# A minibinder against a Eubacteriales head-tail connector protein

The surface that this binder covered on its target, a head-tail connector protein from Eubacteriales, was a largely helical, hydrophobic patch with tyrosines at its margins. All structures and binding changes described here were computational predictions, not experimental observations.

Target sequence: MELIDDAMQYAHAEESKDQVQPLFDAVYAYITNAIEEKDPEKNDNNPIFRLAVKMLFAQWYDDRSQEKGLSKLAFGLRAVIDQIQNGSGGDENAGG

Starting binder, 94 residues: SNDVSLQTQIELLKEMRKKEKDPEKKAQLQEAIEALKAQEEHTRSPLVLFVLIAWLIFGSEKLEKIFEKVKKAKELTPELKQEAYNVVREIINN

Computed backbone of the complex, before any changes:
Amino acid sequence: MELIDDAMQYAHAEESKDQVQPLFDAVYAYITNAIEEKDPEKNDNNPIFRLAVKMLFAQWYDDRSQEKGLSKLAFGLRAVIDQIQNGSGGDENAGG
Amino acid sequence: SNDVSLQTQIELLKEMRKKEKDPEKKAQLQEAIEALKAQEEHTRSPLVLFVLIAWLIFGSEKLEKIFEKVKKAKELTPELKQEAYNVVREIINN
């Protein structure tokens, strides 16, 4: 089973794969940035890596849908996902 | 296939599961135990992922803080590993 399908099933996701793909990619990148192994073939076949991805995906998915999450990771990730989806790095703040 | 660090993580998860009263958390702990047992090829990332999974199950601020520390560490020293395990043991005893 592909990891994104496993994660969607674990989270009971109601949206299509296309709609949650950006969230999944953010989760995947967050975890791979936290570890030394970068090879997707090794990571996708690593049982503990797969579990971490789908659990974090489910938590961030639930946080996004219900706004009941208390994790600082969930809020930080939402900001990163929003920036990636908008495709804009433009800093229009006063510092700009 | 398993090294000493991996067996320590499995033992801690088993203790957590034994004391856990919430059926959902018990199931998540069992799933984590099975995942660690199935891991044969790589031990490089087990500590970081172990701490992350524990944090996702229990939501403790101490687990969050130790996760951030192990994530930022350039080297996973024996002292840092012991610190992480001590945090998990506190969760078990509480």

At the start, the binder's third helix laid Val48, Leu49, Leu52, Ile53, Leu56 and Ile57 across a patch that included target Ile31, Ile35, Ile48 and Met55. Its second helix reached target Tyr10 and Pro47, and its fourth met target Tyr30. Each trial altered the best design so far, called the template.

## Trial 1

With binder isoleucine 57 changed to leucine, predicted binding resembled that of the template. Both isomers rested against target Met55, which apparently accepted either branching pattern. Isoleucine stayed.

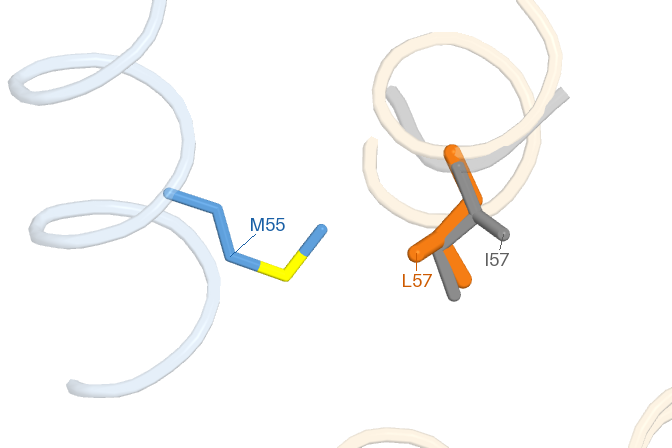
Isoleucine 57 to leucine beside target Met55, with the old side chain gray, the new one orange and target residues blue. These views use one predicted model apiece and draw its polar contacts as dashes; a bond that most other predictions lack is treated as absent in the text.

## Trial 2

With serine 45 to aspartate, near the start of the binder's third helix, modelled binding improved greatly. Serine had made no lasting contact. Aspartate lay against target Ile35 and Glu36 and hydrogen-bonded to the backbone of Glu36 and Glu37, while binder Arg44 also gained contact with Glu36.

A carboxylate is a good acceptor for the exposed backbone amides of a loop, which presumably outweighed repulsion from the nearby Glu36 side chain. This variant became the template.

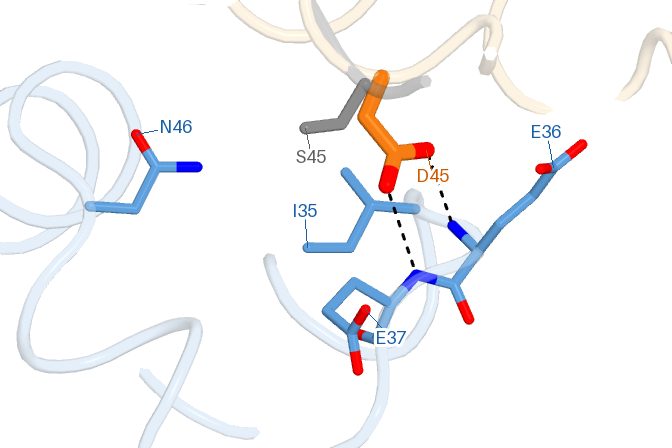
Serine 45 to aspartate, with target Ile35, Glu36, Glu37 and Asn46.

## Trial 3

Introduced into the binder's second helix, glutamate 31 to leucine and leucine 36 to tyrosine severely compromised predicted affinity. In the template, Glu31 touched target Leu51 and formed a salt bridge with Lys54, while binder Leu36 met target Ile48. The variant could not be placed reliably, and this trial could not separate the loss of a charge from the addition of a bulky ring. Neither was kept.

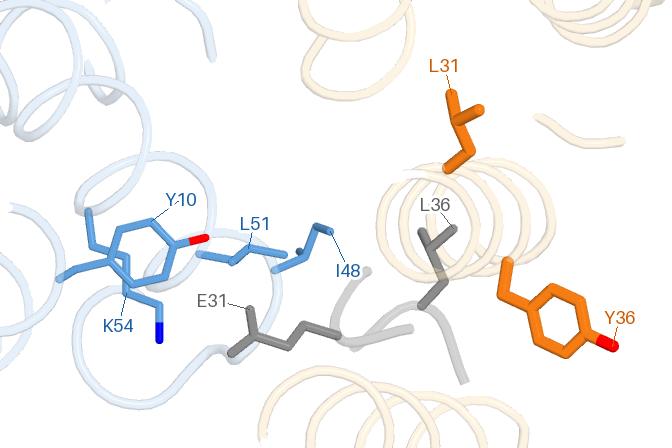
Glutamate 31 to leucine and leucine 36 to tyrosine, overlaid on the earlier pose with target Tyr10, Ile48, Leu51 and Lys54.

## Trial 4

Alanine 35 to serine with leucine 49 to valine was predicted to make a far looser binder than the template. Binder Ala35, on the second helix, had sat against target Pro47 and Ile48, and binder Leu49 against target Ile35, Ile48 and Phe49. No dependable binding arrangement emerged. Either a hydroxyl on a nonpolar surface or a shortened hydrophobic side chain could have been responsible, and both were dropped.

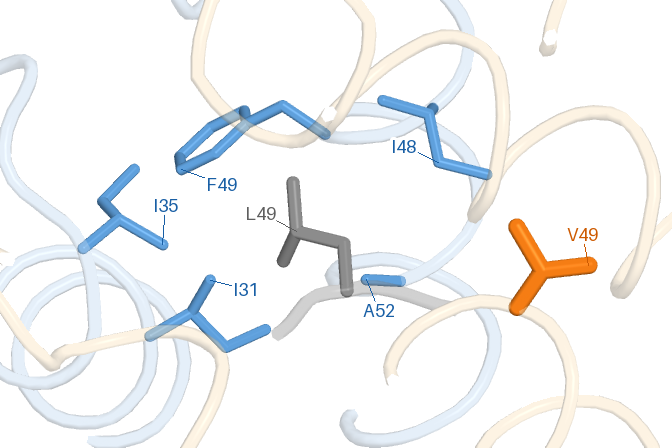
Leucine 49 to valine, overlaid on the earlier pose with target Ile31, Ile35, Ile48, Phe49 and Ala52.

## Trial 5

Aspartate 45 to histidine was expected to leave the binder holding the target much less tightly. Aspartate's hydrogen bonds to the backbone of target Glu36 and Glu37 gave way to an uncertain placement of the whole binder. A larger, mostly neutral imidazole probably could not reproduce the carboxylate's hold on that loop, and aspartate stayed.

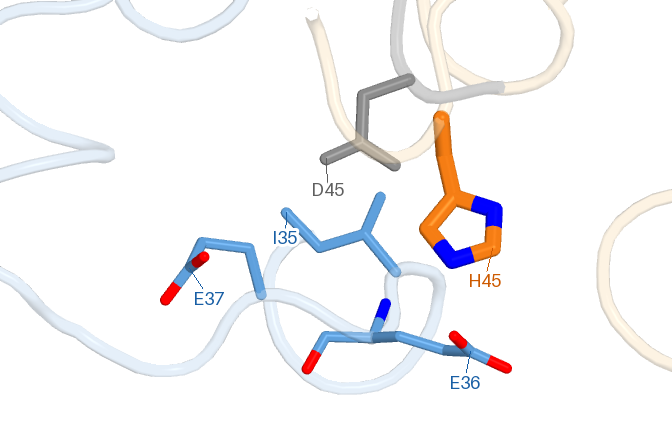
Aspartate 45 to histidine, with target Ile35, Glu36 and Glu37.

## Trial 6

A binder carrying alanine 35 to methionine and lysine 74 to arginine was compared with the template, and its computed binding was far worse. Ala35 had fitted against target Pro47 and Ile48, whereas Lys74, in a binder loop, had no regular partner. The variant had no trustworthy position on the target and was discarded. Crowding by methionine was a plausible cause, although it was not tested alone.

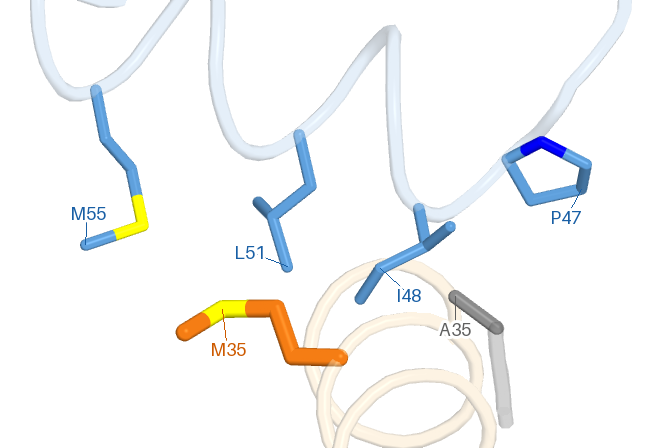
Alanine 35 to methionine, overlaid on the earlier pose with target Pro47, Ile48, Leu51 and Met55.

## Trial 7

With binder leucine 49 to valine alone, predicted binding trailed far behind that of the template. Leucine had bridged target Ile35, Ile48 and Phe49, and with valine the complex was poorly defined. Shorter and branched close to the backbone, valine probably could not fill that site, and it also suits helices less well. This substitution was enough to produce a loss like that in trial 4, and leucine was retained.

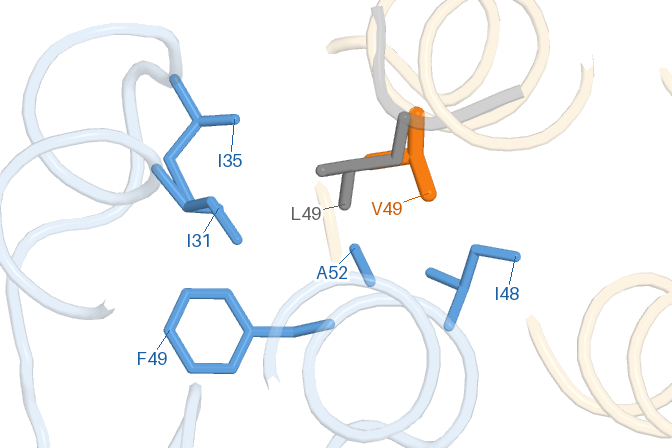
Leucine 49 to valine, superimposed on the earlier pose with target Ile31, Ile35, Ile48, Phe49 and Ala52.

## Trial 8

With binder aspartate 45 to asparagine, modelled binding weakened sharply. Asparagine held none of aspartate's contacts with the target loop, and the salt bridge from binder Glu31 to target Lys54 disappeared too. Because the two side chains are nearly the same size, the result pointed to the carboxylate itself, with its charge and two acceptor oxygens. The template stood.

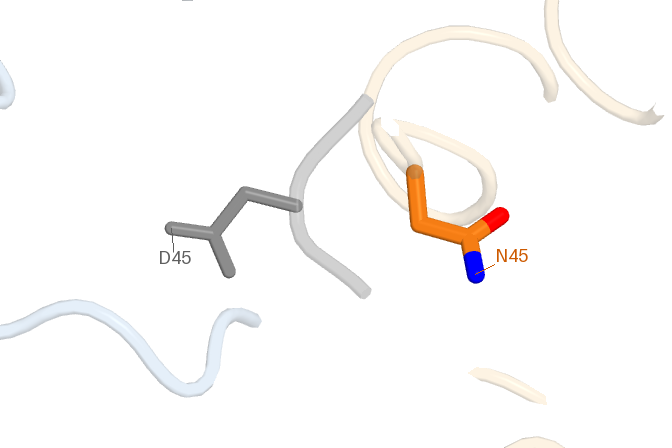
Aspartate 45 to asparagine, with the old binder overlaid on the new pose and no target residue near enough to draw.

## Trial 9

Introduced alone into the binder, glutamate 31 to leucine gave a much lower predicted affinity. Glutamate had touched target Leu51 and paired with Lys54, whereas the variant could not be positioned with confidence. The site may prefer a long, flexible side chain with a polar tip to a branched hydrocarbon. Leucine was rejected, and the effect of the tyrosine in trial 3 remained unknown.

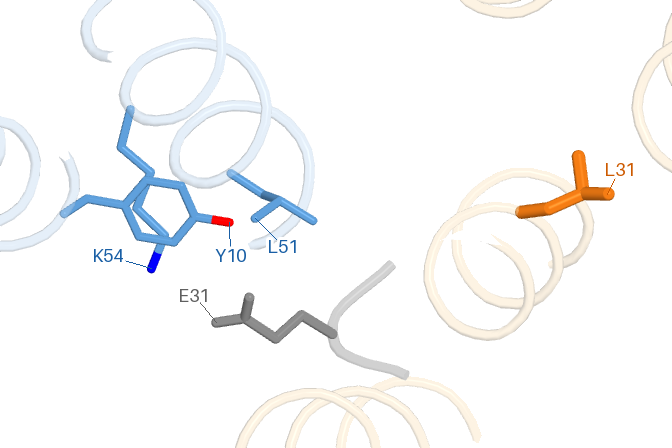
Glutamate 31 to leucine, overlaid on the earlier pose with target Tyr10, Leu51 and Lys54.

## Trial 10

Glutamate 68 to aspartate, in the fourth helix, was predicted to leave the binder much less tightly bound. Glutamate had only grazed target Tyr30, and aspartate made no persistent contact. Elsewhere, binder Arg44 lost target Glu36, and binder Asp45 lost both its contact with Ile35 and its hydrogen bond to the Glu36 backbone. The local contacts did not explain so large or distant an effect. Glutamate stayed.

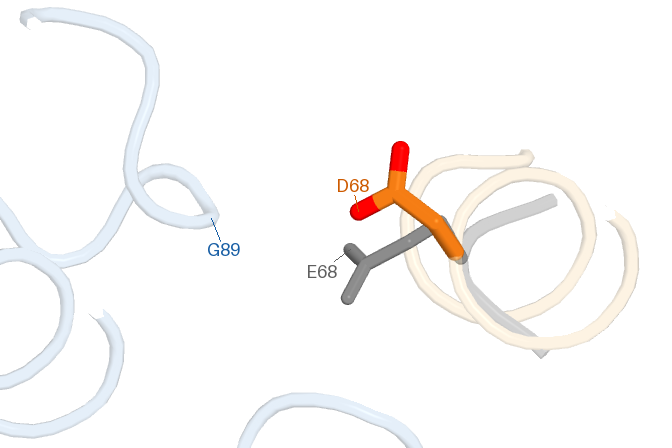
Glutamate 68 to aspartate, with the old binder overlaid on the new pose and target Gly89 drawn.

## Trial 11

Proline 46 to valine, early in the third helix, made the binder tighter than the template in the prediction. Proline had no stable contact, and valine merely brushed target Ile48. That seemed too little to explain the gain, which might instead have come from freeing the backbone beside binder Asp45. Valine was carried forward.

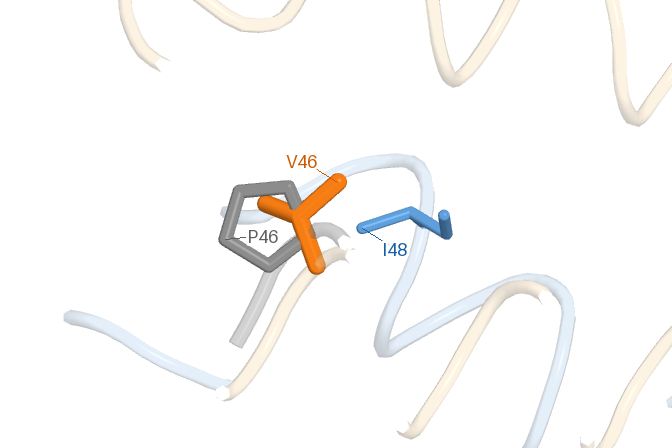
Proline 46 to valine, with target Ile48.

## Trial 12

The binder with histidine 42 to phenylalanine and arginine 44 to histidine was set against the template, and its computed binding was better. Loop position 42 had no consistent target contact before or after. Arg44, in the third helix, had hydrogen-bonded to the backbone of target Ala34 and formed a salt bridge with Glu36, whereas histidine scarcely reached Glu36. Binder Ala35 and Leu36 also lost contact with target Pro47 and Ile48, respectively.

These losses did not explain the improvement, and neither substitution could be credited alone. Both entered the template.

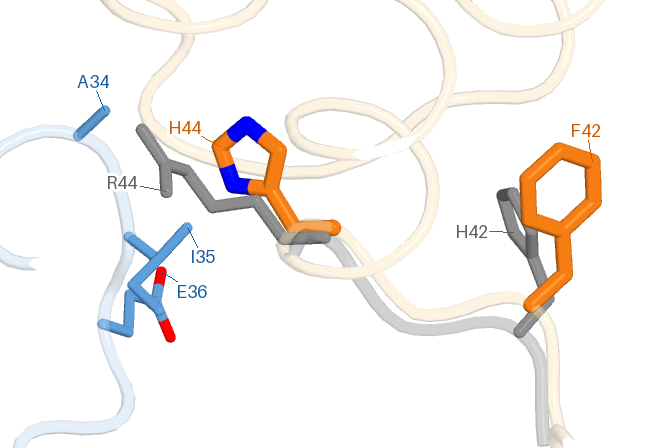
Arginine 44 to histidine and histidine 42 to phenylalanine, with target Ala34, Ile35 and Glu36.

## Trial 13

With binder valine 46 to tyrosine and leucine 49 to phenylalanine, predicted binding fell below that of the template. Tyrosine settled against target Ile48, and phenylalanine kept leucine's partners while adding target Ala52. Binder Ala35 and Leu36 regained their lost contacts as well. The rings may have fitted with some strain, but the contacts alone gave no reason for the decline. Neither was kept.

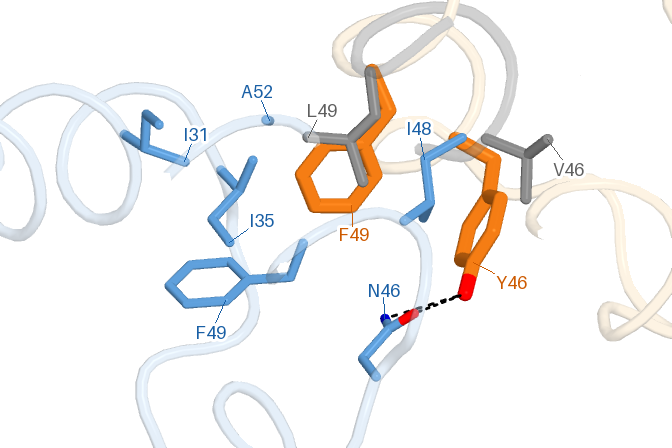
Leucine 49 to phenylalanine and valine 46 to tyrosine, with target Ile31, Ile35, Asn46, Ile48, Phe49 and Ala52.

## Trial 14

With binder glutamine 28 to asparagine and leucine 56 to isoleucine, modelled binding held steady. Isoleucine preserved the contacts with target Met55 and Leu56. Asparagine, on the second helix, still touched Met55 and gained a hydrogen bond to target Tyr10, while binder Glu31 lost its own bond and packing there. The exchange may have been roughly even, and the template was unchanged.

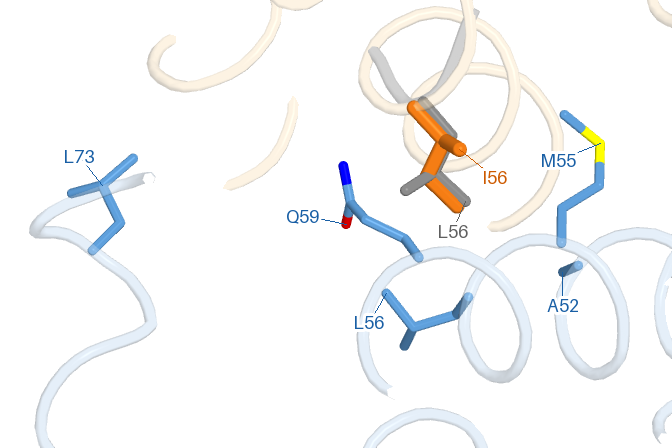
Leucine 56 to isoleucine, with target Ala52, Met55, Leu56, Gln59 and Leu73.

## Trial 15

Introduced into the binder's fourth helix, glutamate 64 to glutamine conserved predicted affinity. Neither side chain engaged the target consistently, so the charge appeared to matter little. The substitution was not adopted.

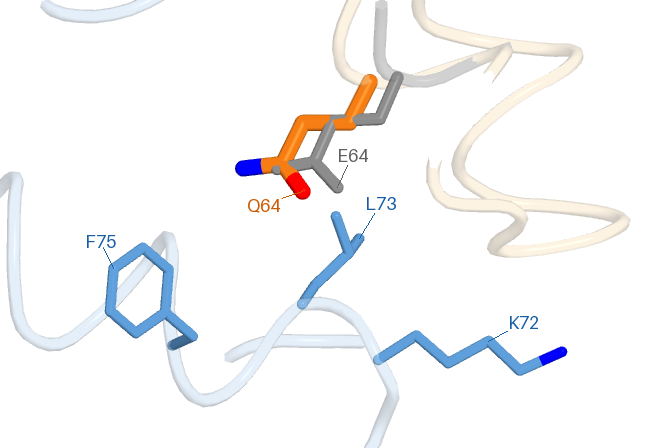
Glutamate 64 to glutamine, with target Lys72, Leu73 and Phe75.

## Trial 16

Glutamate 31 to lysine with glutamate 61 to glutamine was predicted to make the binder neither tighter nor looser. Position 61, on the fourth helix, had no lasting contact in either form. Lysine lost glutamate's hydrogen bond to target Tyr10 and salt bridge to Lys54, but still lay against Tyr10 and Leu51.

Unless the glutamine compensated, the salt bridge was dispensable. Taken with trial 9, this suggested that length and a polar end mattered more than the sign of the charge. The template stood.

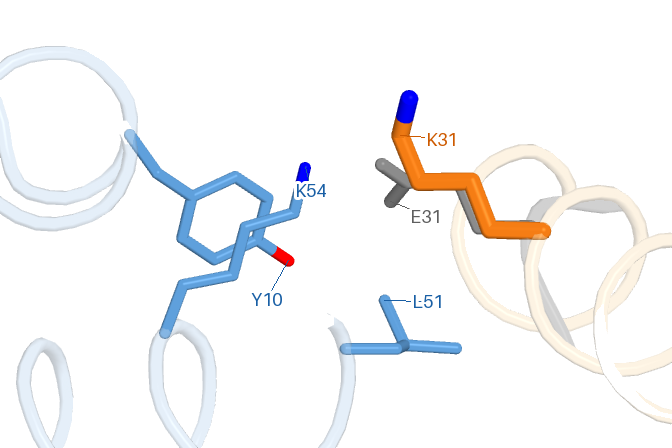
Glutamate 31 to lysine, with target Tyr10, Leu51 and Lys54.

## The final design and what the target wants

The best design came from trial 12: SNDVSLQTQIELLKEMRKKEKDPEKKAQLQEAIEALKAQEEFTHDVLVLFVLIAWLIFGSEKLEKIFEKVKKAKELTPELKQEAYNVVREIINN

It carried histidine 42 to phenylalanine, arginine 44 to histidine, serine 45 to aspartate and proline 46 to valine. Its predicted binding was far better than at the start, and its interface was modelled with confidence.

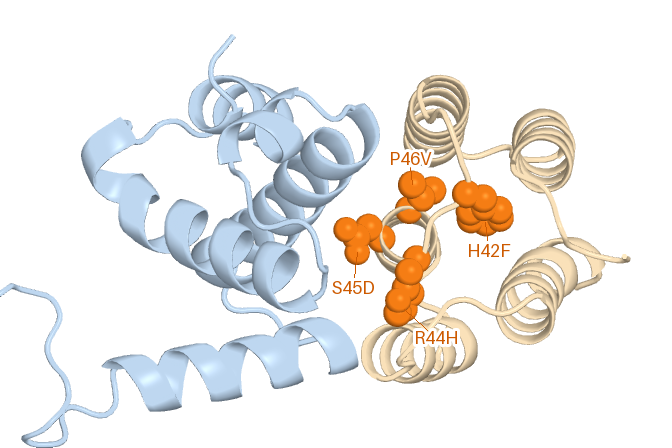
The final complex, with the target pale blue, the binder pale orange and side chains that differ from the start as orange spheres.

The predictions favored an aliphatic face of binder Val48, Leu49, Leu52, Ile53, Leu56 and Ile57 over the target's hydrophobic patch, with leucine or isoleucine acceptable at 56 and 57. Beside it, they favored aspartate at 45 to hold the backbone of target Glu36 and Glu37, a long side chain with a charged tip at 31, and probably a small nonpolar one at 35. Binder Val46, Glu68 and the Phe42–His44 pair were also preferred, for less evident reasons.

The predictions argued against serine, asparagine or histidine at binder position 45, valine at 49, leucine at 31 and aspartate at 68. They also disfavored aromatic rings placed together at 46 and 49, even though those rings touched more of the target.